The target is a DJ-1/PfpI domain-containing protein from Oomycota, possibly a single domain of it: MSTVEGEPRAVMIPIADGTEEIEAIAVADVLTRGGMKVTLASVGRKLQNIVTMSQGTKVQGDIAIETCEDLSFDLIMCPGGPGAQQLHDCAELITMLQKQKRQGRYYGGICAAPAVVLLPHGLLDAGPVTTHPYESKMTGVDYRSNERVAVNGMCVTSQGPGTAIEMGLKLVELLCSPEKAKSVAQAMVV

The starting binder is a nanobody of 123 residues: EVQLVESGGGLVQPGGSLTLSCAASGFTISDKSVAWYRQAPGKKRELVAGIYSRDVTQYMDSVKGRFTISRDNAKNSVYLQMNSLRAEDTAVYYCATYGRGTAFLVEDLAELWGQGTLVTVSS

Predicted complex (target, then binder):
């Protein structure tokens, strides 16, 4: 287990200027309802960890990504939006994602992130992957354009803001249980 | 009356530099996303660089580190600084604008296009 016995599963969601609000916040919200501890890590060395997301929402991250390098997470989930390029360019995040994959821990991305962040850094293996339908660079993978959430071992991908709650519920199912995911979904009126 | 006008194109030697300008008239560009596209003869038009309404930038892989997109709201304009130009950068360059809240710079979502400016990189 990546967590101390009796501790909740730990999740990191990196956020940057231009990050898609729904994807970051809805996944964080659903995972929290699933009993996980979610850390929003700011990317881009922002003052006070405050980022302005794709639709103008200002969100203060819990910590800066630079302080996360020595932490272990059961899941790292990359949101999309125009900010996905900043995630792609963040060496600390990429190192952590490579470590996640190497150690057989969960990681993933939604919307632009599978194409912009995961694929270029060798984080997508052969097997089912999805991304936003507007992404054109999904070569060399088993791209599932009709799957709203795709699971390939420890890598979970999804299509966009409209699938964010579905992705969060799948992650609760995988990291916790199908029973917990169903309970969370019912309480959210899904 | 509402239009985008590109300027700054011309003939330049390989390794040279050019600055392209995209000036908006009839509307304010400050809250718009703007992209530069290019089209070489016989080729499809392709995205070169973009600047979103929140000033997040995006570049095609072959121009990263060589081209810089920027916005000047006081001049109601967007610029493309092109350095280290190569023969394959020869094309007609177009600017396009998108509505507030656009999250993808794709041709089908562009709302307004300029007429283009020719860049020729040749010795």
């Amino acid at each position: 287990m990546s967590t101390v016995e009796g501790e909740p599963r730990a999740v990191m969601i990196p956020i940057a200027d231009g990050t898609e609000e729904i994807e970051a916040i809805a996944v964080a919200d659903v995972l929290t309802r699933g009993g996980m501890k979610v850390t929003l890590a700011s990317v881009g060395r922002k003052l006070q960890n405050i980022v302005t997301m794709s639709q103008g929402t200002k969100v203060q991250g819990d910590i800066a990504i630079e302080t996360c390098e020595d932490l272990s997470f059961d899941l790292i989930m990359c949101p999309g939006g125009p900010g996905a390029q900043q995630l792609h360019d963040c060496a600390e995040l990429i190192t952590m994602l490579q470590k996640q994959k190497r150690q057989g821990r969960y990681y993933g991305g939604i919307c632009a992130a599978p194409a912009v962040v995961l694929l270029p850094h060798g984080l997508l293996d052969a097997g089912p992957v999805t991304t936003h339908p507007y992404e054109s660079k999904m070569t060399g993978v088993d791209y599932r354009s009709n799957e709203r959430v795709a699971v390939n071992g420890m890598c979970v991908t999804s299509q966009g803001p409209g699938t964010a709650i579905e992705m969060g519920l799948k992650l609760v199912e995988l990291l916790c249980s199908p029973e917990k995911a169903k309970s969370v979904a019912q309480a959210m009126v899904v | 009356e509402v239009q985008l006008v590109e300027s700054g194109g011309g003939l330049v030697q390989p390794g040279g530099s050019l600055t392209l300008s995209c000036a908006a008239s009839g509307f304010t560009i400050s809250d718009k996303s703007v992209a530069w596209y290019r089209q070489a003869p016989g080729k499809k038009r392709e995205l070169v660089a973009g600047i979103y309404s929140r000033d997040v930038t995006q570049y095609m892989d072959s121009v990263k580190g060589r081209f810089t997109i920027s916005r000047d709201n006081a001049k109601n304009s967007v610029y493309l600084q092109m350095n280290s130009l190569r023969a394959e950068d020869t094309a007609v360059y177009y600017c396009a604008t998108y509505g507030r809240g656009t999250a993808f710079l794709v041709e089908d979502l562009a709302e307004l296009w300029g007429q283009g400016t020719l860049v020729t990189v040749s010795s």

Residues are numbered sequentially along each chain, not by an antibody scheme. Both structures and effects are computed, and no assay stands behind any outcome.

The site consists mostly of target loops, with helix and strand residues alongside. In the binder's CDR2, Tyr52 and Val56 rest against the target's helical Pro82, and Val56 also meets Asp17. Target Gln55 forms hydrogen bonds with binder Arg54 and with the backbone of Gly101 in CDR3. Further along CDR3, Phe104 lies among target Cys111, Ala112, His132, Tyr134 and Glu135, while binder Val106 and Leu109 lean on Tyr134.

## Trial 1: position 103

Leucine in place of Ala103, in CDR3, is expected to enhance affinity. Alanine only grazes target Pro82, whereas leucine settles against it and reaches Glu20. The longer aliphatic side chain probably covers more of the nonpolar proline ring. This variant becomes the parent sequence, the best design so far and the basis for further substitutions.

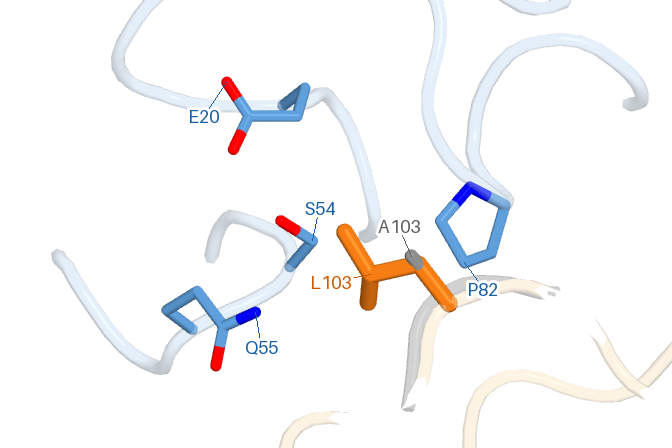
Leucine (orange) in place of Ala103 (gray), with target Glu20, Ser54, Gln55 and Pro82 in blue. Dashes in these pictures mark polar contacts in a single prediction; a bond that most other predictions lack is treated as absent in the text.

## Trial 2: positions 101, 104 and 106

Lysine in place of Gly101, tyrosine in place of Phe104 and methionine in place of Val106 are together expected to reduce affinity greatly. In the parent sequence, these CDR3 residues engage target Gln55 and the patch around Tyr134. The variant cannot be placed reliably, so its contacts are unknown. Each substitution adds bulk, which makes crowding plausible, but none can be singled out.

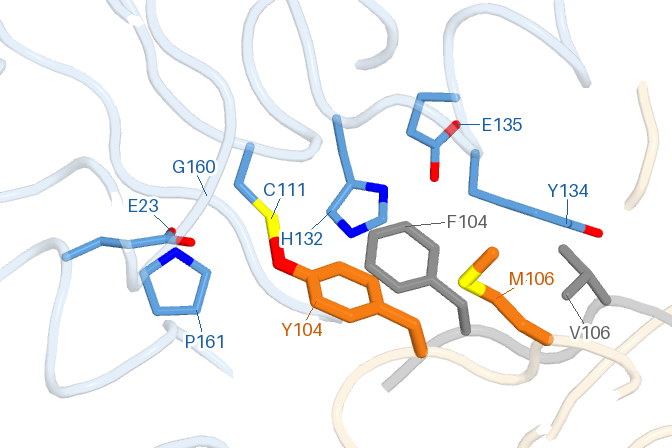
Tyrosine in place of Phe104 and methionine in place of Val106, with target Cys111, His132, Tyr134 and Glu135.

## Trial 3: positions 54, 103 and 106

With glycine in place of Arg54, phenylalanine in place of Leu103 and isoleucine in place of Val106, affinity is expected to fall. Glycine gives up the arginine's hydrogen bond to the target Gln55 backbone and its contact with Gly56. Phenylalanine keeps target Glu20 and Pro82 and adds Gly81 and Cys111, while isoleucine stays on Tyr134. A wider footprint at one position thus does not ensure a better design, and the parent sequence is retained.

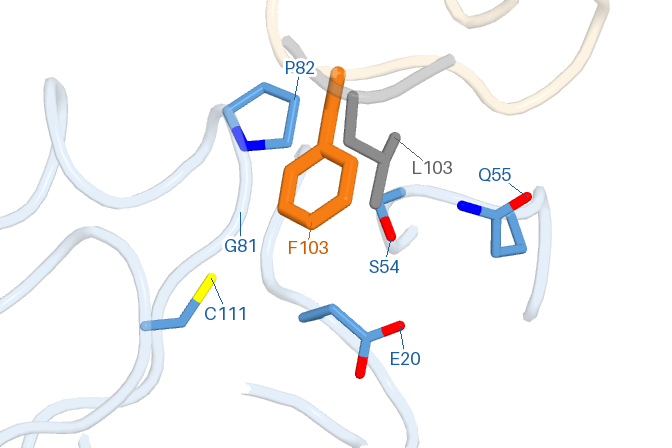
Phenylalanine in place of Leu103, with target Glu20, Gly81, Pro82 and Cys111.

## Trial 4: positions 56, 103 and 104

Leucine in place of Val56, threonine in place of Leu103 and leucine in place of Phe104 are expected to reduce affinity. Positions 56 and 103 still meet target Pro82 but lose Asp17 and Glu20, respectively. Of the phenylalanine's partners, Leu104 keeps only His132, suggesting that a branched chain cannot span the patch as a flat ring does. Binder Asp108 gains contact with target Tyr134, but the combination is not kept.

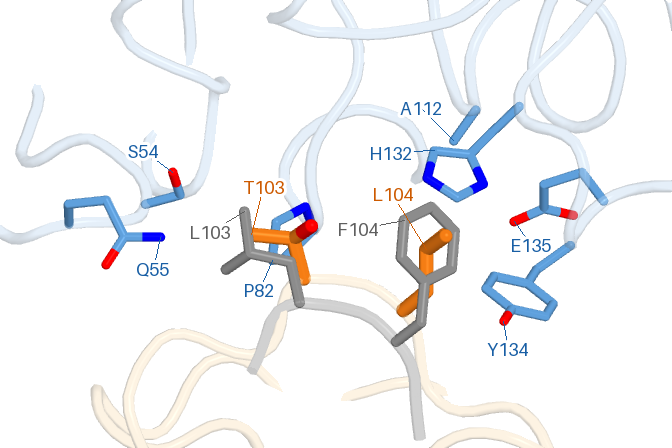
Leucine in place of Phe104 and threonine in place of Leu103, with target Pro82, His132, Tyr134 and Glu135.

## Trial 5: positions 101, 104 and 109

For tyrosine in place of Gly101, aspartate in place of Phe104 and lysine in place of Leu109, the expected result is a large reduction in affinity. No dependable binding geometry emerges. Charges now replace nonpolar groups that lay against target Tyr134, and burying them would probably be costly. The bulky ring at position 101, whose backbone bonded to target Gln55, may also contribute.

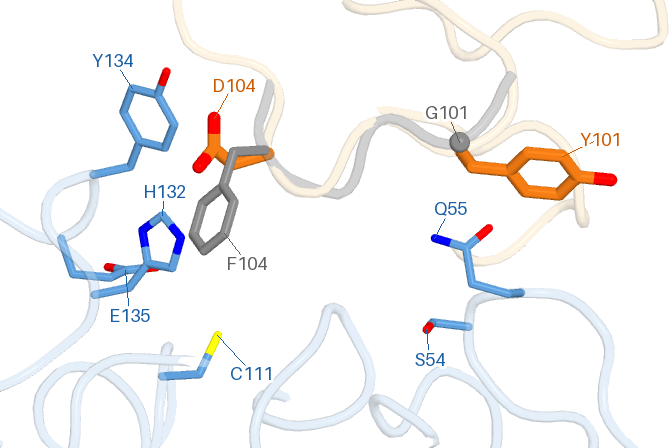
Tyrosine in place of Gly101 and aspartate in place of Phe104, laid onto the parent's pose beside target Gln55, His132, Tyr134 and Glu135.

## Trial 6: positions 52, 103 and 104

Asparagine in place of Tyr52, tyrosine in place of Leu103 and threonine in place of Phe104 are expected to reduce affinity sharply. The binder's position on the target becomes uncertain. Small polar groups replace the rings that met target Pro82 and the His132 region, which may weaken both parts of the interface. The effect of the new tyrosine cannot be separated from these losses.

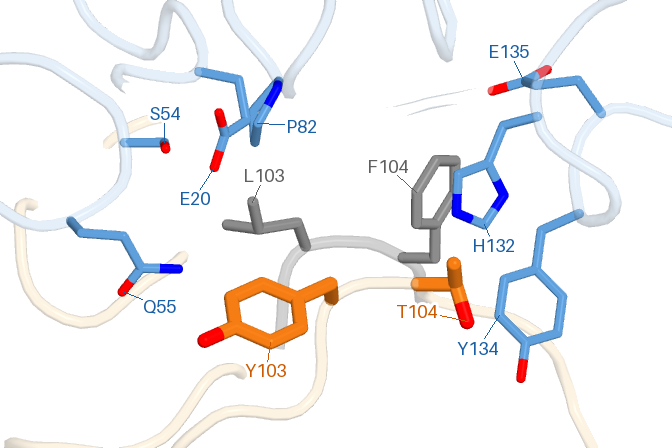
Tyrosine in place of Leu103 and threonine in place of Phe104, laid onto the parent's pose beside target Glu20, Pro82, His132 and Tyr134.

## Trial 7: position 109

Isoleucine in place of Leu109 is expected to leave affinity essentially unchanged. Both isomers lie against target Tyr134, so this contact appears to accept either branching pattern in an aliphatic group of this size. The parent sequence keeps leucine.

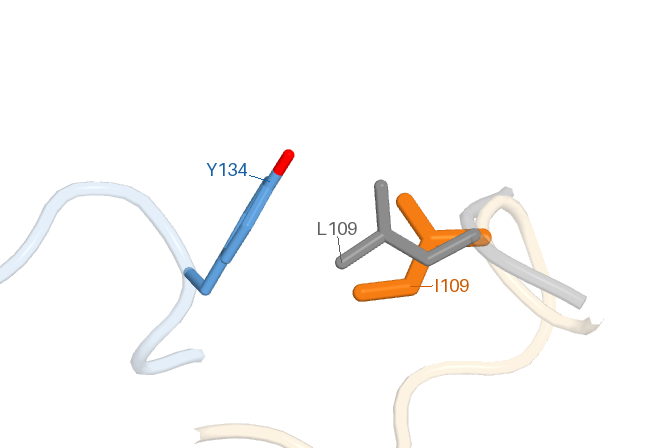
Isoleucine in place of Leu109, with target Tyr134.

## Trial 8: position 104

Serine in place of Phe104 is expected to reduce affinity greatly. The parent's ring contacts target Cys111, His132, Tyr134 and Glu135, and without it the complex is no longer modelled with confidence. This substitution isolates the importance of position 104. Serine is presumably too small and polar to cover a patch lined with sulfur and aromatic rings.

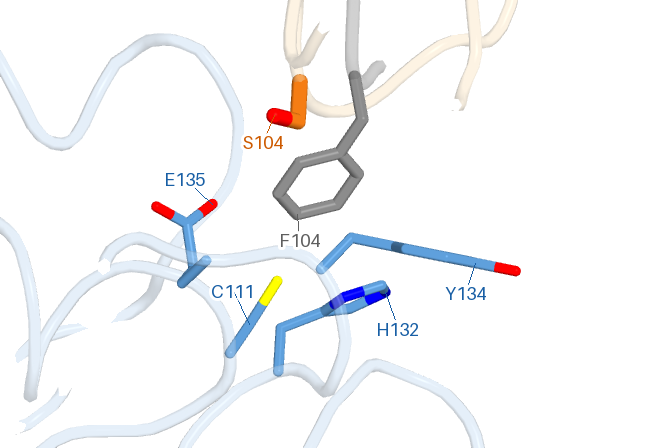
Serine in place of Phe104, with target Cys111, His132, Tyr134 and Glu135.

## Trial 9: position 109

With tyrosine in place of Leu109, a steep drop in affinity is expected. Leucine sits against target Tyr134, but the variant has no trustworthy placement to compare with it. Since isoleucine is tolerated, the longer, rigid ring or its hydroxyl may fit poorly here.

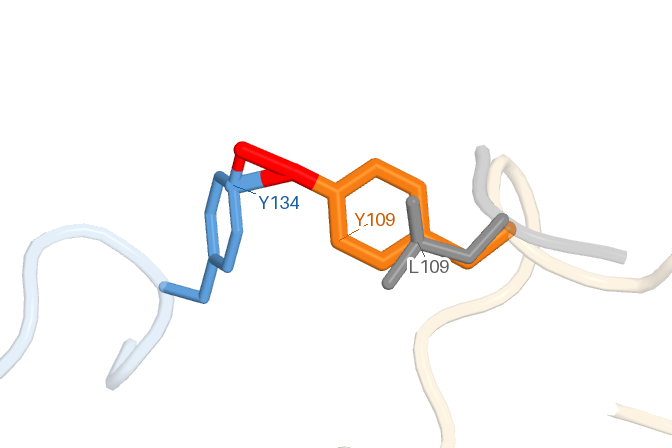
Tyrosine in place of Leu109, with target Tyr134.

## Trial 10: positions 52, 54 and 108

Phenylalanine in place of Tyr52, valine in place of Arg54 and glutamate in place of Asp108 are expected to enhance affinity greatly. Phenylalanine preserves the ring contact with target Pro82. Valine trades the arginine's contacts with target Gln55 and Gly56 for one with Ser54. Where aspartate had no persistent partner, glutamate lies against target Tyr134 and hydrogen-bonds to it, probably helped by its extra methylene. The gain belongs to the set, and all three substitutions enter the parent sequence.

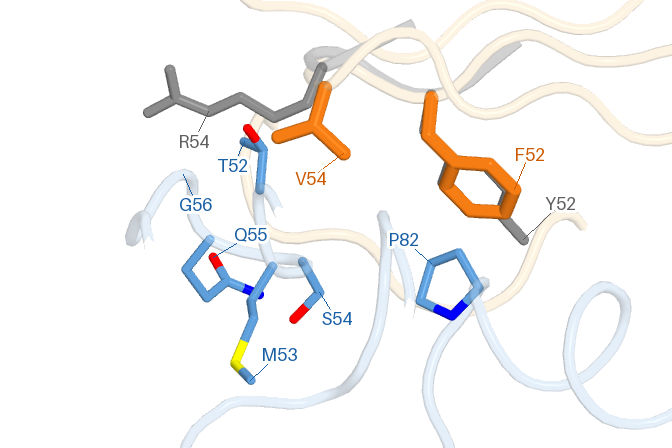
Valine in place of Arg54 and phenylalanine in place of Tyr52, with target Ser54, Gln55, Gly56 and Pro82.

## Trial 11: positions 103, 104 and 109

Alanine in place of Leu103, arginine in place of Phe104 and glutamine in place of Leu109 are expected to reduce affinity far below that of the new parent sequence. Arginine forms a salt bridge with target Glu135 and a hydrogen bond to the Tyr134 backbone, but loses Cys111 and Ala112. Alanine still meets target Pro82, while glutamine only brushes Tyr134. Binder Val54 and Glu108 also lose their packing against the target. The new polar bonds apparently cannot offset the combined losses.

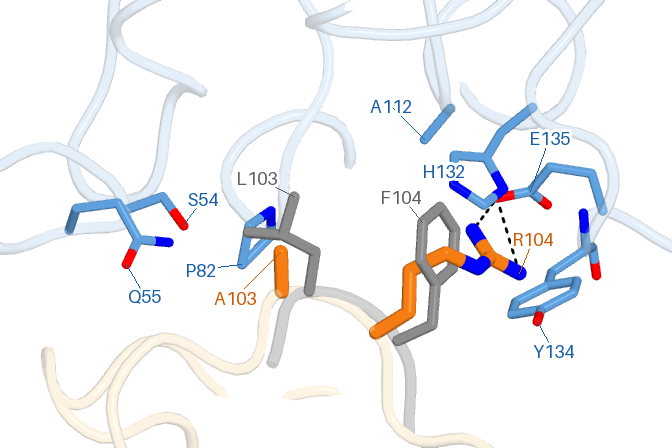
Arginine in place of Phe104 and alanine in place of Leu103, with target Pro82, His132, Tyr134 and Glu135.

## Trial 12: position 56

Phenylalanine in place of Val56, in CDR2, is expected to reduce affinity. The ring keeps target Pro82 but meets Gln86 instead of Asp17, and binder Phe104 loses touch with target Ala112. The larger side chain may shift the way the binder sits, so valine stays.

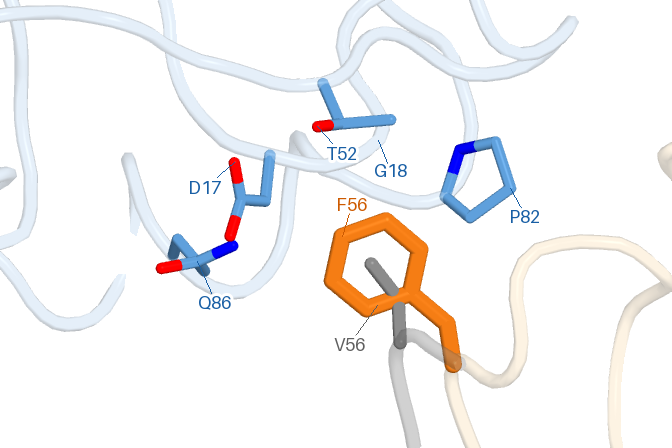
Phenylalanine in place of Val56, with target Asp17, Pro82 and Gln86.

## Trial 13: positions 56, 58 and 106

Serine in place of Val56, methionine in place of Gln58 and threonine in place of Val106 bring a large expected reduction in affinity. The modelled complex is too uncertain for its contacts to be read. In the parent sequence, Val56 meets target Asp17 and Pro82, Val106 meets Tyr134, and Gln58 has no lasting contact. Making both valines polar is a likely cause, although the methionine cannot be excluded.

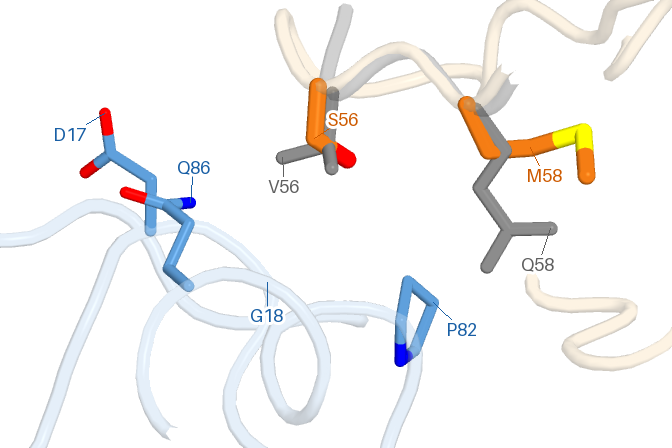
Serine in place of Val56 and methionine in place of Gln58, laid onto the parent's pose beside target Asp17, Gly18, Pro82 and Gln86.

## Trial 14: positions 101, 106 and 108

With asparagine in place of Gly101, isoleucine in place of Val106 and aspartate in place of Glu108, expected affinity is about the same. Asparagine keeps the backbone hydrogen bond to target Gln55 and also rests against that residue, while binder Arg100 gains a bond to the Gln55 backbone. Isoleucine maintains contact with target Tyr134, but aspartate does not. Gains and losses may cancel, or each may be small. The parent sequence stands.

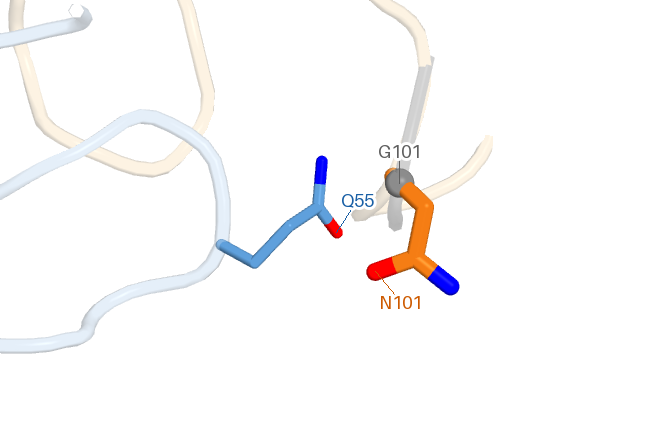
Asparagine in place of Gly101, with target Gln55.

## Trial 15: position 108

Isoleucine in place of Glu108 is expected to have little effect on affinity. The hydrogen bond to target Tyr134 disappears, leaving only a glancing contact. That bond therefore seems dispensable, which suggests that the gain in trial 10 may owe more to the CDR2 substitutions. Glutamate is retained.

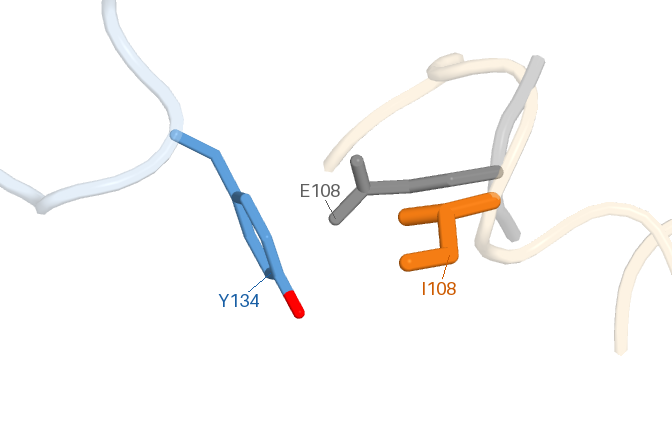
Isoleucine in place of Glu108, with target Tyr134.

## What the target favors

The best design is the variant from trial 10: EVQLVESGGGLVQPGGSLTLSCAASGFTISDKSVAWYRQAPGKKRELVAGIFSVDVTQYMDSVKGRFTISRDNAKNSVYLQMNSLRAEDTAVYYCATYGRGTLFLVEELAELWGQGTLVTVSS

It differs from the start by Phe52, Val54, Leu103 and Glu108, which together are expected to enhance affinity greatly. Its interface is predicted with moderate confidence.

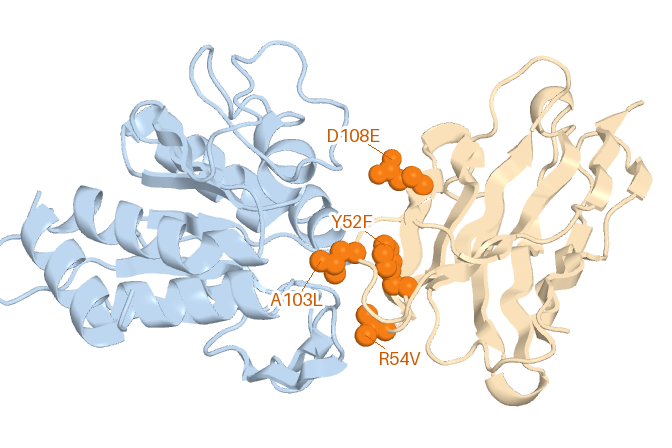
The whole final complex, with the target pale blue, the binder pale orange and the side chains that differ from the start as orange spheres.

The predictions favor a largely nonpolar binding surface with closely matched side chains. In CDR3, this means phenylalanine at 104 against target Cys111, Ala112, His132, Tyr134 and Glu135, and leucine at 103 against Pro82. Target Tyr134 is well served by leucine or isoleucine at binder position 109 and by valine, or probably isoleucine, at 106. In CDR2, the favored set is Phe52 and Val56 against target Pro82, with Val54 beside target Ser54. Binder position 101 offers its backbone to target Gln55 as either glycine or asparagine, and position 108 appears permissive.

The predictions argue against serine at 104 and against the larger rings of phenylalanine at 56 or tyrosine at 109. Every combination that replaces Phe104 also fares poorly, as do those that put polar or charged groups at 56, 106 or 109, although the individual effects there remain unresolved.